# Reading an Interface, Mutation by Mutation

The target is an ArdC-like ssDNA-binding domain-containing protein from Aliarcobacter butzleri, and the sequence shown may be one domain of it. The surface covered by the binder is mixed. One helix offers a greasy stripe of valines and leucines, a tyrosine and some glutamates. Beside it lie a loop with hydrophobic and lysine side chains, a lysine-glycine turn leading into another helix, and strand residues that include an arginine. A binder here must satisfy both oil and charge.

Every structure and every outcome described below is a model's prediction, not a laboratory result.

Target sequence: MANVVELYLEAVEETVKGISVKGVNKPINGESSREYKGLNSLILFNAIAQNKFDSNKFYSQASLNSEESAYEIKSGEKGIMLFSSKLVETGEVRTKKNSTETYRVQERKLSYYYVFNENQIQLRKGNVA

Starting binder sequence: SEEEEKEIIKLFEDFSYDELEKLISEIKNKDLKEFLKELLDIFKEISESLTPKQKKRLAKALATTFKKVIKIDKNQ

Structure prediction before any mutation:
Amino acid sequence: MANVVELYLEAVEETVKGISVKGVNKPINGESSREYKGLNSLILFNAIAQNKFDSNKFYSQASLNSEESAYEIKSGEKGIMLFSSKLVETGEVRTKKNSTETYRVQERKLSYYYVFNENQIQLRKGNVA
Amino acid sequence: SEEEEKEIIKLFEDFSYDELEKLISEIKNKDLKEFLKELLDIFKEISESLTPKQKKRLAKALATTFKKVIKIDKNQ
Repeated sequence: MANVVELYLEAVEETVKGISVKGVNKPINGESSREYKGLNSLILFNAIAQNKFDSNKFYSQASLNSEESAYEIKSGEKGIMLFSSKLVETGEVRTKKNSTETYRVQERKLSYYYVFNENQIQLRKGNVA
Repeated sequence: SEEEEKEIIKLFEDFSYDELEKLISEIKNKDLKEFLKELLDIFKEISESLTPKQKKRLAKALATTFKKVIKIDKNQ
């Protein structure tokens, strides 16, 4: 399996091949209404153009898989890979130079997750076993 | 041009952010300018986590994109 950095670099290379800046509303998180930024915005902008989606709203797979979700992913639909960069505690504790004060070590971790366009999901009609 | 692209690759590899910001500031189209700003921010955030080979790969992709966007902006 390719590591997350390689997937990130592949996404950059693919995204720049298909740049269109015309007339499409910026992608947003459909739950928070926040705009996606950076590479994620570009990935989703291209996804809208390529798939001819008529919505700029996207929902995470994790949110959609929650039992609390009113929506479900339509059969056969594929998620769109996005990236997250977060400072994560390593579990290591160090002492500050020339001090007795300690701090928790952090490092930047790159990870990925999947989202779906509003056109790729549908309302749940109730539980169907 | 290949010379322009190679120059931009070097700017990324050398962390010449002031020069890259200057290139971005010269873009007239607001959406294209914002797009390039986001690409530069991506490089700033992730480049320290990359090997030299990965950094060069990223710089090349971004430089190619900068060149394309600059040409598009001039033709509009």

The binder is a 76-residue helical minibinder that meets the target mainly through its helices 3 and 4. On helix 3, Phe35 sits against target Ile19 and Leu42, Glu34 pairs with target Lys26, Glu38 lies over target Lys37 and Gly38, Ile42 touches target Tyr8 and Gly38, and Glu45 pairs with target Arg108. On helix 4, Arg57 forms salt bridges with target Glu6 and Glu13, while Leu58 rests on target Leu9 and Val12. Each mutant below is compared with the parent sequence, meaning the best design up to that point.

## 1. Lysine 30 to aspartate

The mutation lysine 30 to aspartate, on helix 3, is predicted to leave binding about unchanged. Neither side chain makes a steady contact with the target. Reversing a charge probably matters little here because nothing on the target is close enough to feel it strongly. The parent sequence stays as it was.

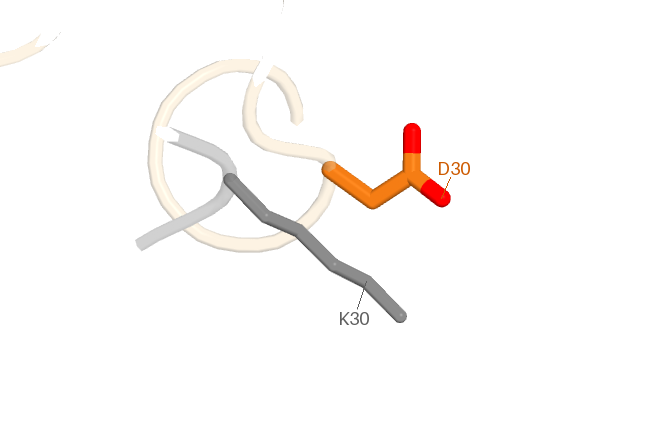
Lysine 30 to aspartate, with the old side chain in gray and the new one in orange; no target residue (blue in these close-ups) is near enough to be drawn. Here and below, any dashes link polar atoms that lie close in one sampled model; the text follows the consensus of the predictions, so the two can differ.

## 2. Isoleucine 42 to serine

Isoleucine 42 to serine, also on helix 3, yields a mutant predicted to bind about as well as the parent sequence. Ile42 rests on target Tyr8 and Gly38; the small, polar Ser42 only grazes them, along with Leu39. Neighbors shift at the same time: binder Glu38 pairs with target Lys26 but leaves Gly38, binder Leu39 moves onto Gly38, and binder Ile46 reaches Tyr8. These new contacts may offset the loss. The mutation is not carried forward.

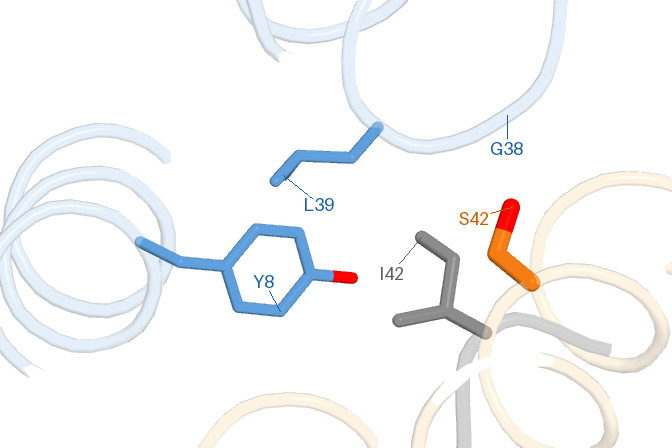
Isoleucine 42 to serine, shown with target Tyr8, Gly38 and Leu39.

## 3. Leucine 39 to tryptophan

Replacing leucine 39 with tryptophan is predicted to weaken binding. Leu39, on helix 3, has no steady target contact, whereas Trp39 lies against target Val12 and Leu42. Binder Ile46 also gains Tyr8, and the backbone of binder Glu45 gains a hydrogen bond to Arg108. The contact list, then, does not explain the result. One possibility is that so large a side chain is hard to fit here. Leu39 stays.

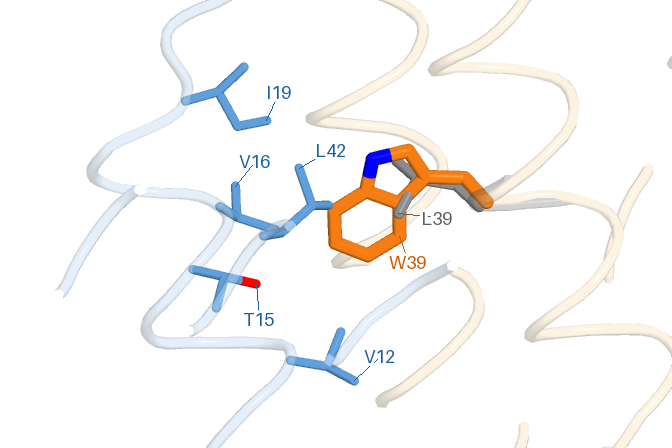
Leucine 39 to tryptophan, shown with target Val12, Thr15, Val16, Ile19 and Leu42.

## 4. Isoleucine 46 to leucine

With isoleucine 46 changed to leucine, predicted binding is essentially the same. Ile46 sits near the end of helix 3 and just brushes target Leu110; Leu46 settles on target Val5 instead. Both side chains are hydrophobic and similar in size, so exchanging one greasy neighbor for another plausibly costs nothing. The parent sequence is kept.

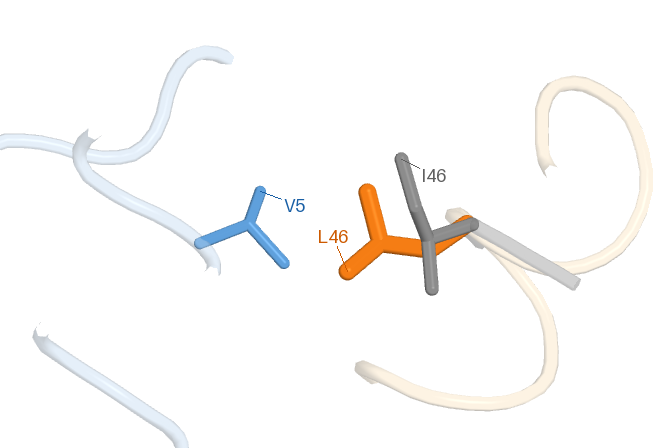
Isoleucine 46 to leucine, with the old binder laid onto the new pose, shown with target Val5.

## 5. Glutamate 48 to aspartate and serine 49 to isoleucine

This mutant carries two mutations in the loop between helices 3 and 4, glutamate 48 to aspartate and serine 49 to isoleucine, and it is predicted to bind more tightly. Neither original residue has a steady target contact. Asp48 has none either, but Ile49 now lies against target Arg108. Elsewhere on the binder, Glu45 gains packing on Ser85, Ile46 on Tyr8 and Thr65 on Ile19. The added hydrophobic surface of Ile49 may help, but the mutations arrive together, so neither can be given the credit. Both enter the parent sequence.

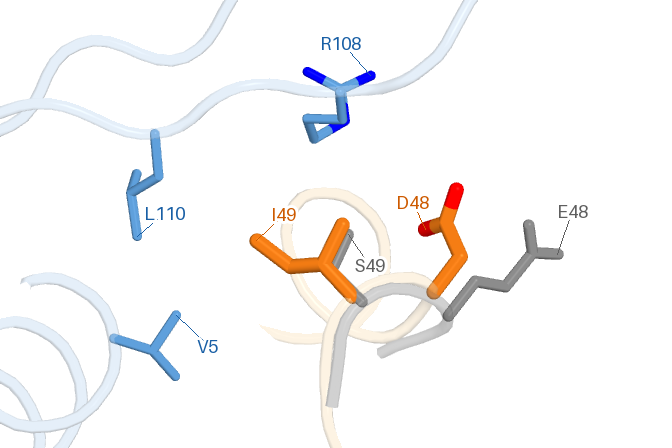
Serine 49 to isoleucine and glutamate 48 to aspartate, shown with target Val5, Arg108 and Leu110.

## 6. Phenylalanine 35 to isoleucine

Phenylalanine 35 to isoleucine, on helix 3, is predicted to strengthen binding. Phe35 covers target Ile19, Val21 and Leu42. The smaller Ile35 keeps the first two and gives up Leu42, which binder Glu38 now touches. Binder Asp48 also gains a salt bridge with target Arg108, while binder Leu32 leaves Val21. A compact aliphatic side chain may simply suit this aliphatic patch better than an aromatic ring. Ile35 joins the parent sequence.

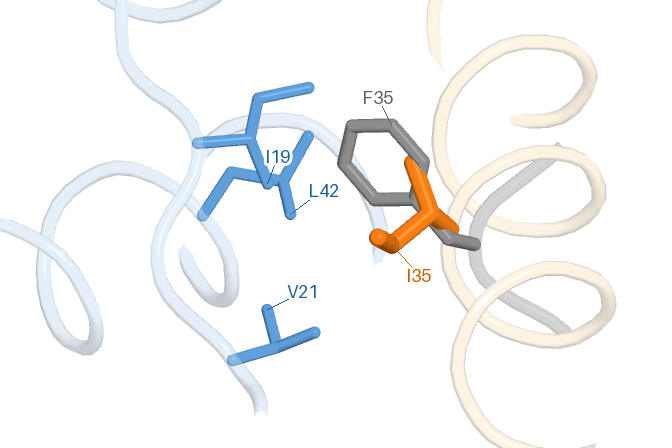
Phenylalanine 35 to isoleucine, shown with target Ile19, Val21 and Leu42.

## 7. Glutamine 54 to methionine

The mutant with glutamine 54 changed to methionine is predicted to bind more weakly. Gln54, on helix 4, hydrogen-bonds to target Glu6 and lies on Leu9. Met54 keeps Leu9 and adds Val5, but it cannot replace the hydrogen bond, and binder Ile42 loses its packing on Gly38. Losing a polar partner beside an acidic residue may contribute to the result. Gln54 is retained.

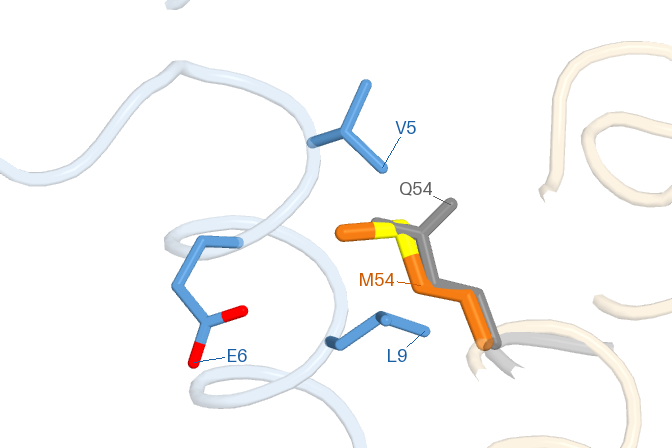
Glutamine 54 to methionine, shown with target Val5, Glu6 and Leu9.

## 8. Glutamate 34 to isoleucine

Glutamate 34 to isoleucine, on helix 3, is predicted to make binding tighter. The surprise is in the contacts: Glu34 has a salt bridge with target Lys26, and Ile34 has no steady contact at all. Binder Glu38 gains a hydrogen bond and packing at target Ser41, while binder Gln54 loses its hydrogen bond to Glu6. These changes do not clearly account for the gain, though they suggest that neither lost polar contact is indispensable. Ile34 enters the parent sequence.

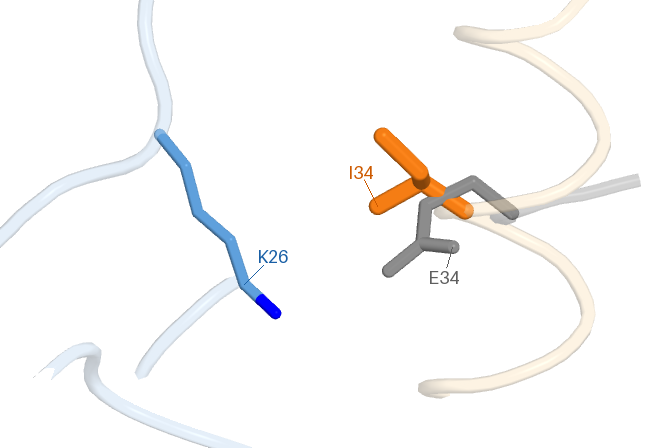
Glutamate 34 to isoleucine, shown with target Lys26.

## 9. Isoleucine 46 to valine

Isoleucine 46 to valine is predicted to make no real difference. In the current parent sequence Ile46 touches target Tyr8 and Leu110; Val46, one carbon shorter, holds Tyr8 and lets Leu110 go. Keeping a hydrophobic side chain against the tyrosine is apparently enough. Ile46 remains.

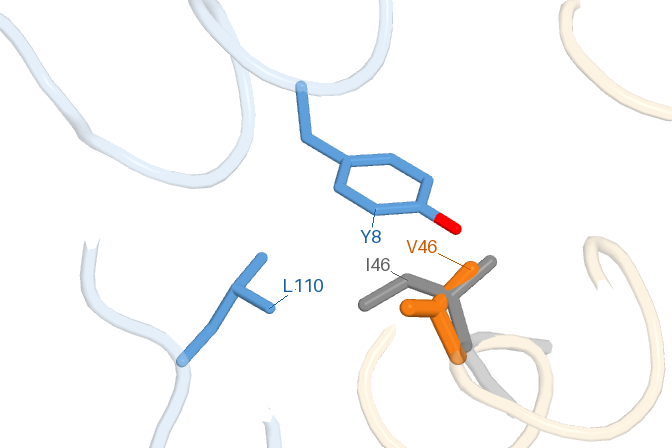
Isoleucine 46 to valine, shown with target Tyr8 and Leu110.

## 10. Aspartate 18 to glutamate

For aspartate 18 to glutamate, on helix 2, the prediction is binding on a par with the parent sequence. Neither side chain has a steady contact with the target, and the charge is the same, so a neutral outcome is unsurprising. Asp18 stays.

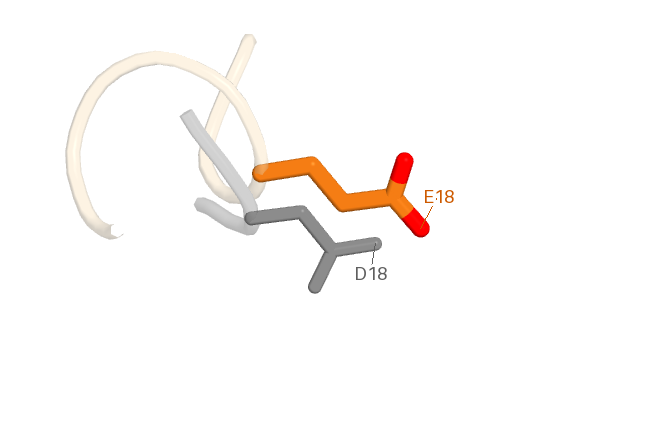
Aspartate 18 to glutamate, with no target residue near enough to be drawn.

## 11. Isoleucine 46 to glutamine and alanine 61 to histidine

Combining isoleucine 46 to glutamine with alanine 61 to histidine, on helix 4, is predicted to weaken binding. Gln46 loses the contacts with target Tyr8 and Leu110. His61 gains a hydrogen bond to target Glu13 and packs on it, where Ala61 only grazes Val12, Glu13 and Val16. Binder Ile42 and Glu45 both lose contacts with Tyr8. Placing a polar side chain in a greasy spot is a plausible cost, but this mutant cannot separate the two mutations. Neither is kept.

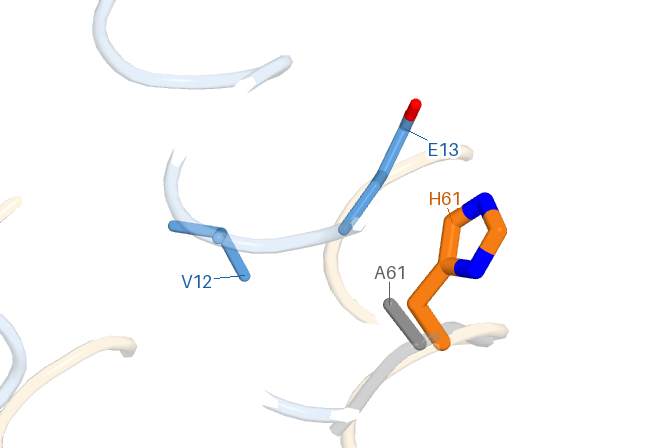
Alanine 61 to histidine, shown with target Val12 and Glu13.

## 12. Glutamate 38 to alanine

Glutamate 38 to alanine, on helix 3, is predicted to strengthen binding. Glu38 looks busy: it has a salt bridge with target Lys26, hydrogen bonds to Ser41 and to the backbone of Gly38, and packing on Lys37, Gly38, Ser41 and Leu42. Ala38 keeps only Gly38 and Leu42, while binder Ile34 gains packing on target Phe45. A small, uncharged side chain may fit better beside glycine and leucine than a charged one. The lesson is that a longer contact list need not mean tighter predicted binding. Ala38 joins the parent sequence.

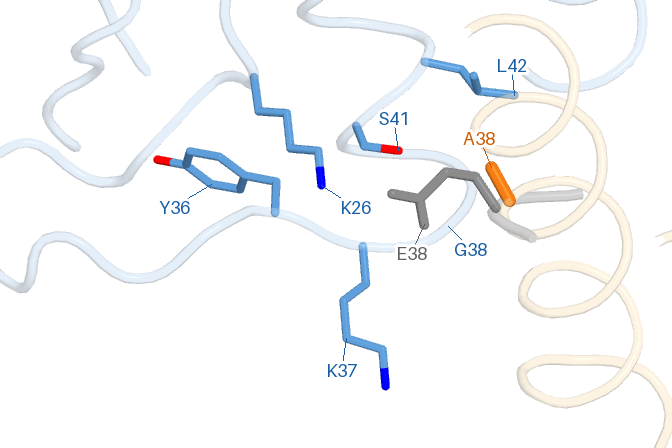
Glutamate 38 to alanine, shown with target Lys26, Tyr36, Lys37, Gly38, Ser41 and Leu42.

## 13. Phenylalanine 15 to glutamate and threonine 65 to lysine

Phenylalanine 15 to glutamate, in a loop, is paired with threonine 65 to lysine, on helix 4; together they are predicted to leave binding about level. Residue 15 has no steady target contact before or after. Thr65 lies on target Val16, and Lys65 keeps that contact while adding Ile19 and a hydrogen bond to the backbone of Val16. The extra contacts bring no predicted gain, and the paired design cannot show whether one mutation masks the other. The parent sequence is unchanged.

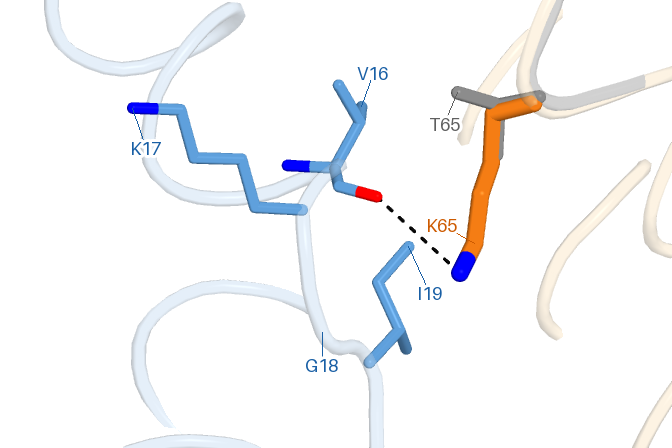
Threonine 65 to lysine, shown with target Val16, Lys17, Gly18 and Ile19.

## 14. Glutamate 45 to aspartate

Shortening glutamate 45 to aspartate, on helix 3, is predicted to change binding little. Glu45 hydrogen-bonds to target Tyr8, packs on Ser85 and uses its backbone to hydrogen-bond to Arg108. Asp45 has a backbone hydrogen bond to Ser85 instead, and binder Asp48 now packs on Arg108. The negative charge is preserved near an arginine, which may be why the swap is tolerated. Glu45 stays.

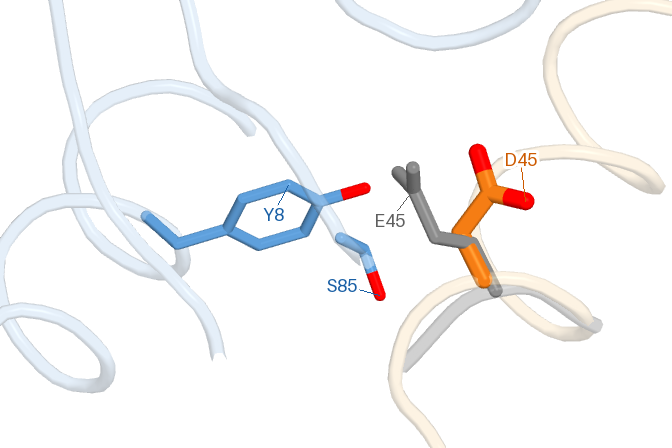
Glutamate 45 to aspartate, shown with target Tyr8 and Ser85.

## 15. Glutamate 45 to histidine

At the same position, glutamate 45 to histidine is predicted to weaken binding. His45 merely skims target Ser85 and Arg108, and the hydrogen bonds to Tyr8 and Arg108 disappear. Binder Ile49 gains Leu110. Unlike aspartate, histidine does not supply a negative charge near Arg108, a likely part of the difference. Glu45 is kept.

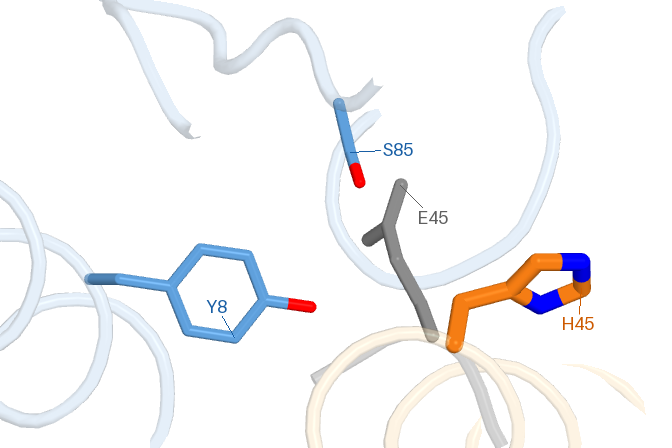
Glutamate 45 to histidine, shown with target Tyr8 and Ser85.

## 16. Threonine 65 to alanine

Threonine 65 to alanine, on helix 4, is predicted to bind more weakly. Both side chains lie on target Val16 and no other contact changes, so the contacts do not explain the drop. Alanine is smaller and lacks the hydroxyl group, and either fact might matter. Thr65 stays.

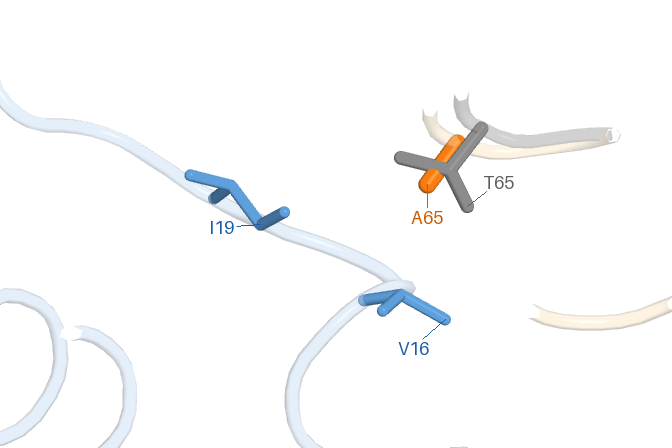
Threonine 65 to alanine, shown with target Val16 and Ile19.

## 17. Lysine 60 to arginine

Lysine 60 to arginine, on helix 4, is predicted to have no appreciable effect. Neither residue steadily touches the target, and both carry a positive charge. The parent sequence keeps Lys60.

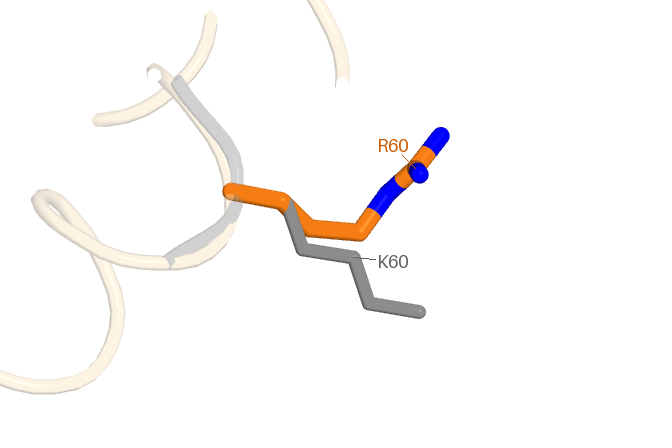
Lysine 60 to arginine, with no target residue near enough to be drawn.

## 18. Glutamate 45 to aspartate and threonine 65 to alanine

Glutamate 45 to aspartate and threonine 65 to alanine, now combined, are predicted to weaken binding. Asp45 keeps the hydrogen bond to target Tyr8 and gains a backbone hydrogen bond to Ser85, while binder Asp48 packs on Arg108. Ala65 still rests on Val16. Alone, the first mutation is about neutral and the second is unfavorable, so the alanine probably accounts for most of the loss. Neither is adopted.

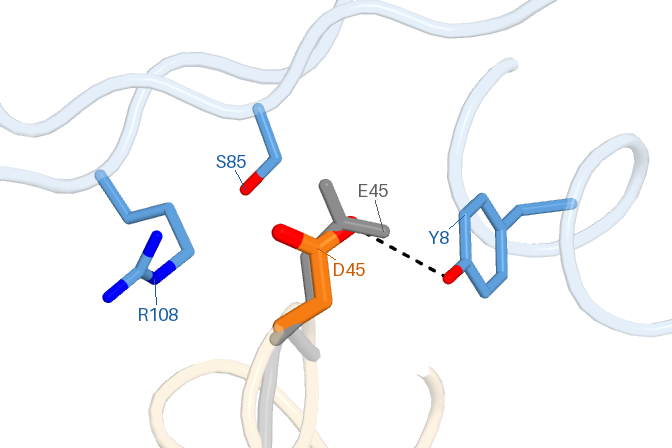
Glutamate 45 to aspartate, shown with target Tyr8, Ser85 and Arg108.

## 19. Proline 52 to leucine

Proline 52 to leucine, at the start of helix 4, is predicted to bind about as well as the parent sequence. Neither side chain has a steady target contact. Binder Asp48 gains packing on target Arg108, with no clear benefit. Pro52 remains.

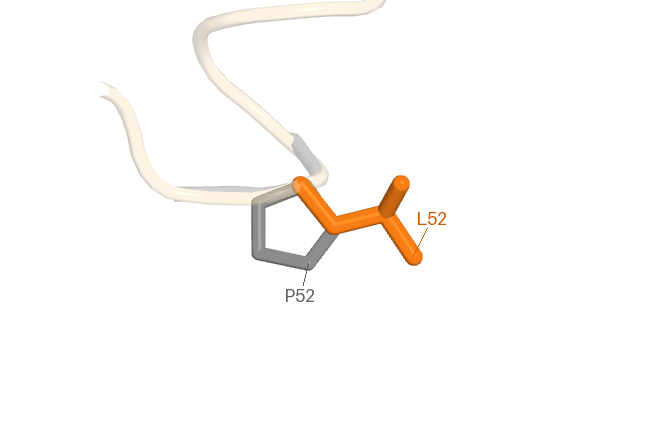
Proline 52 to leucine, with no target residue near enough to be drawn.

## The resulting design

The best design is the mutant from section 12. It carries five mutations relative to the start: glutamate 34 to isoleucine, phenylalanine 35 to isoleucine, glutamate 38 to alanine, glutamate 48 to aspartate and serine 49 to isoleucine. It is predicted to bind far more tightly than the starting sequence.

Final binder sequence: SEEEEKEIIKLFEDFSYDELEKLISEIKNKDLKIILKALLDIFKEISDILTPKQKKRLAKALATTFKKVIKIDKNQ

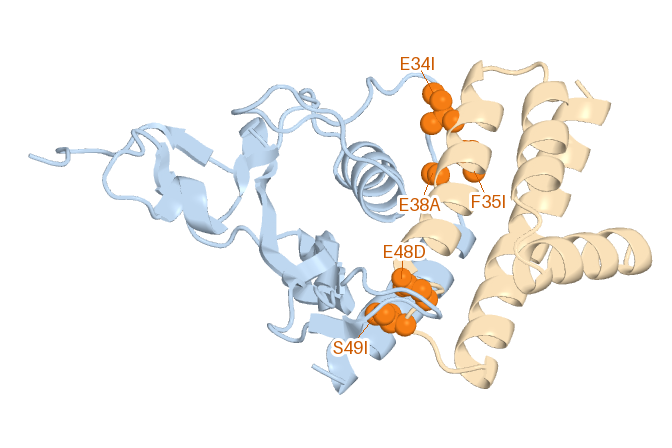
The whole final complex, with the target in pale blue, the binder in pale orange, and the side chains that differ from the start as orange spheres.

## What this target wants from a binder

The predictions favor a helix 3 face that is compact and mostly uncharged. Isoleucine at 34 and 35 and alanine at 38 suit the region around target Ile19, Val21, Gly38, Leu42 and Phe45. Each replaces a larger or charged residue. Tryptophan at 39 is best avoided.

Farther along the helix, position 46 accepts isoleucine, leucine or valine near target Tyr8. Glutamine is doubtful there, having been tried only alongside histidine 61. Position 42 makes hydrophobic contacts, yet serine is tolerated in the starting design. Position 45 favors an acidic side chain near target Arg108: glutamate or aspartate, not histidine. In the loop, Asp48 and Ile49 both meet Arg108 and arrive as a favorable pair, with their separate shares unknown.

On helix 4, glutamine at 54 is preferred to methionine, although its hydrogen bond to target Glu6 is not essential. Threonine at 65 is preferred to alanine; lysine appears tolerable, but only in a paired test. Arg57, facing target Glu6 and Glu13, and Leu58, on Leu9 and Val12, match their surroundings in charge and greasiness, though neither is tested by mutation.

The broader lesson is to avoid counting contacts as if each were worth the same. Here, giving up salt bridges at 34 and 38 goes with tighter predicted binding, while adding contacts at 39 does not help.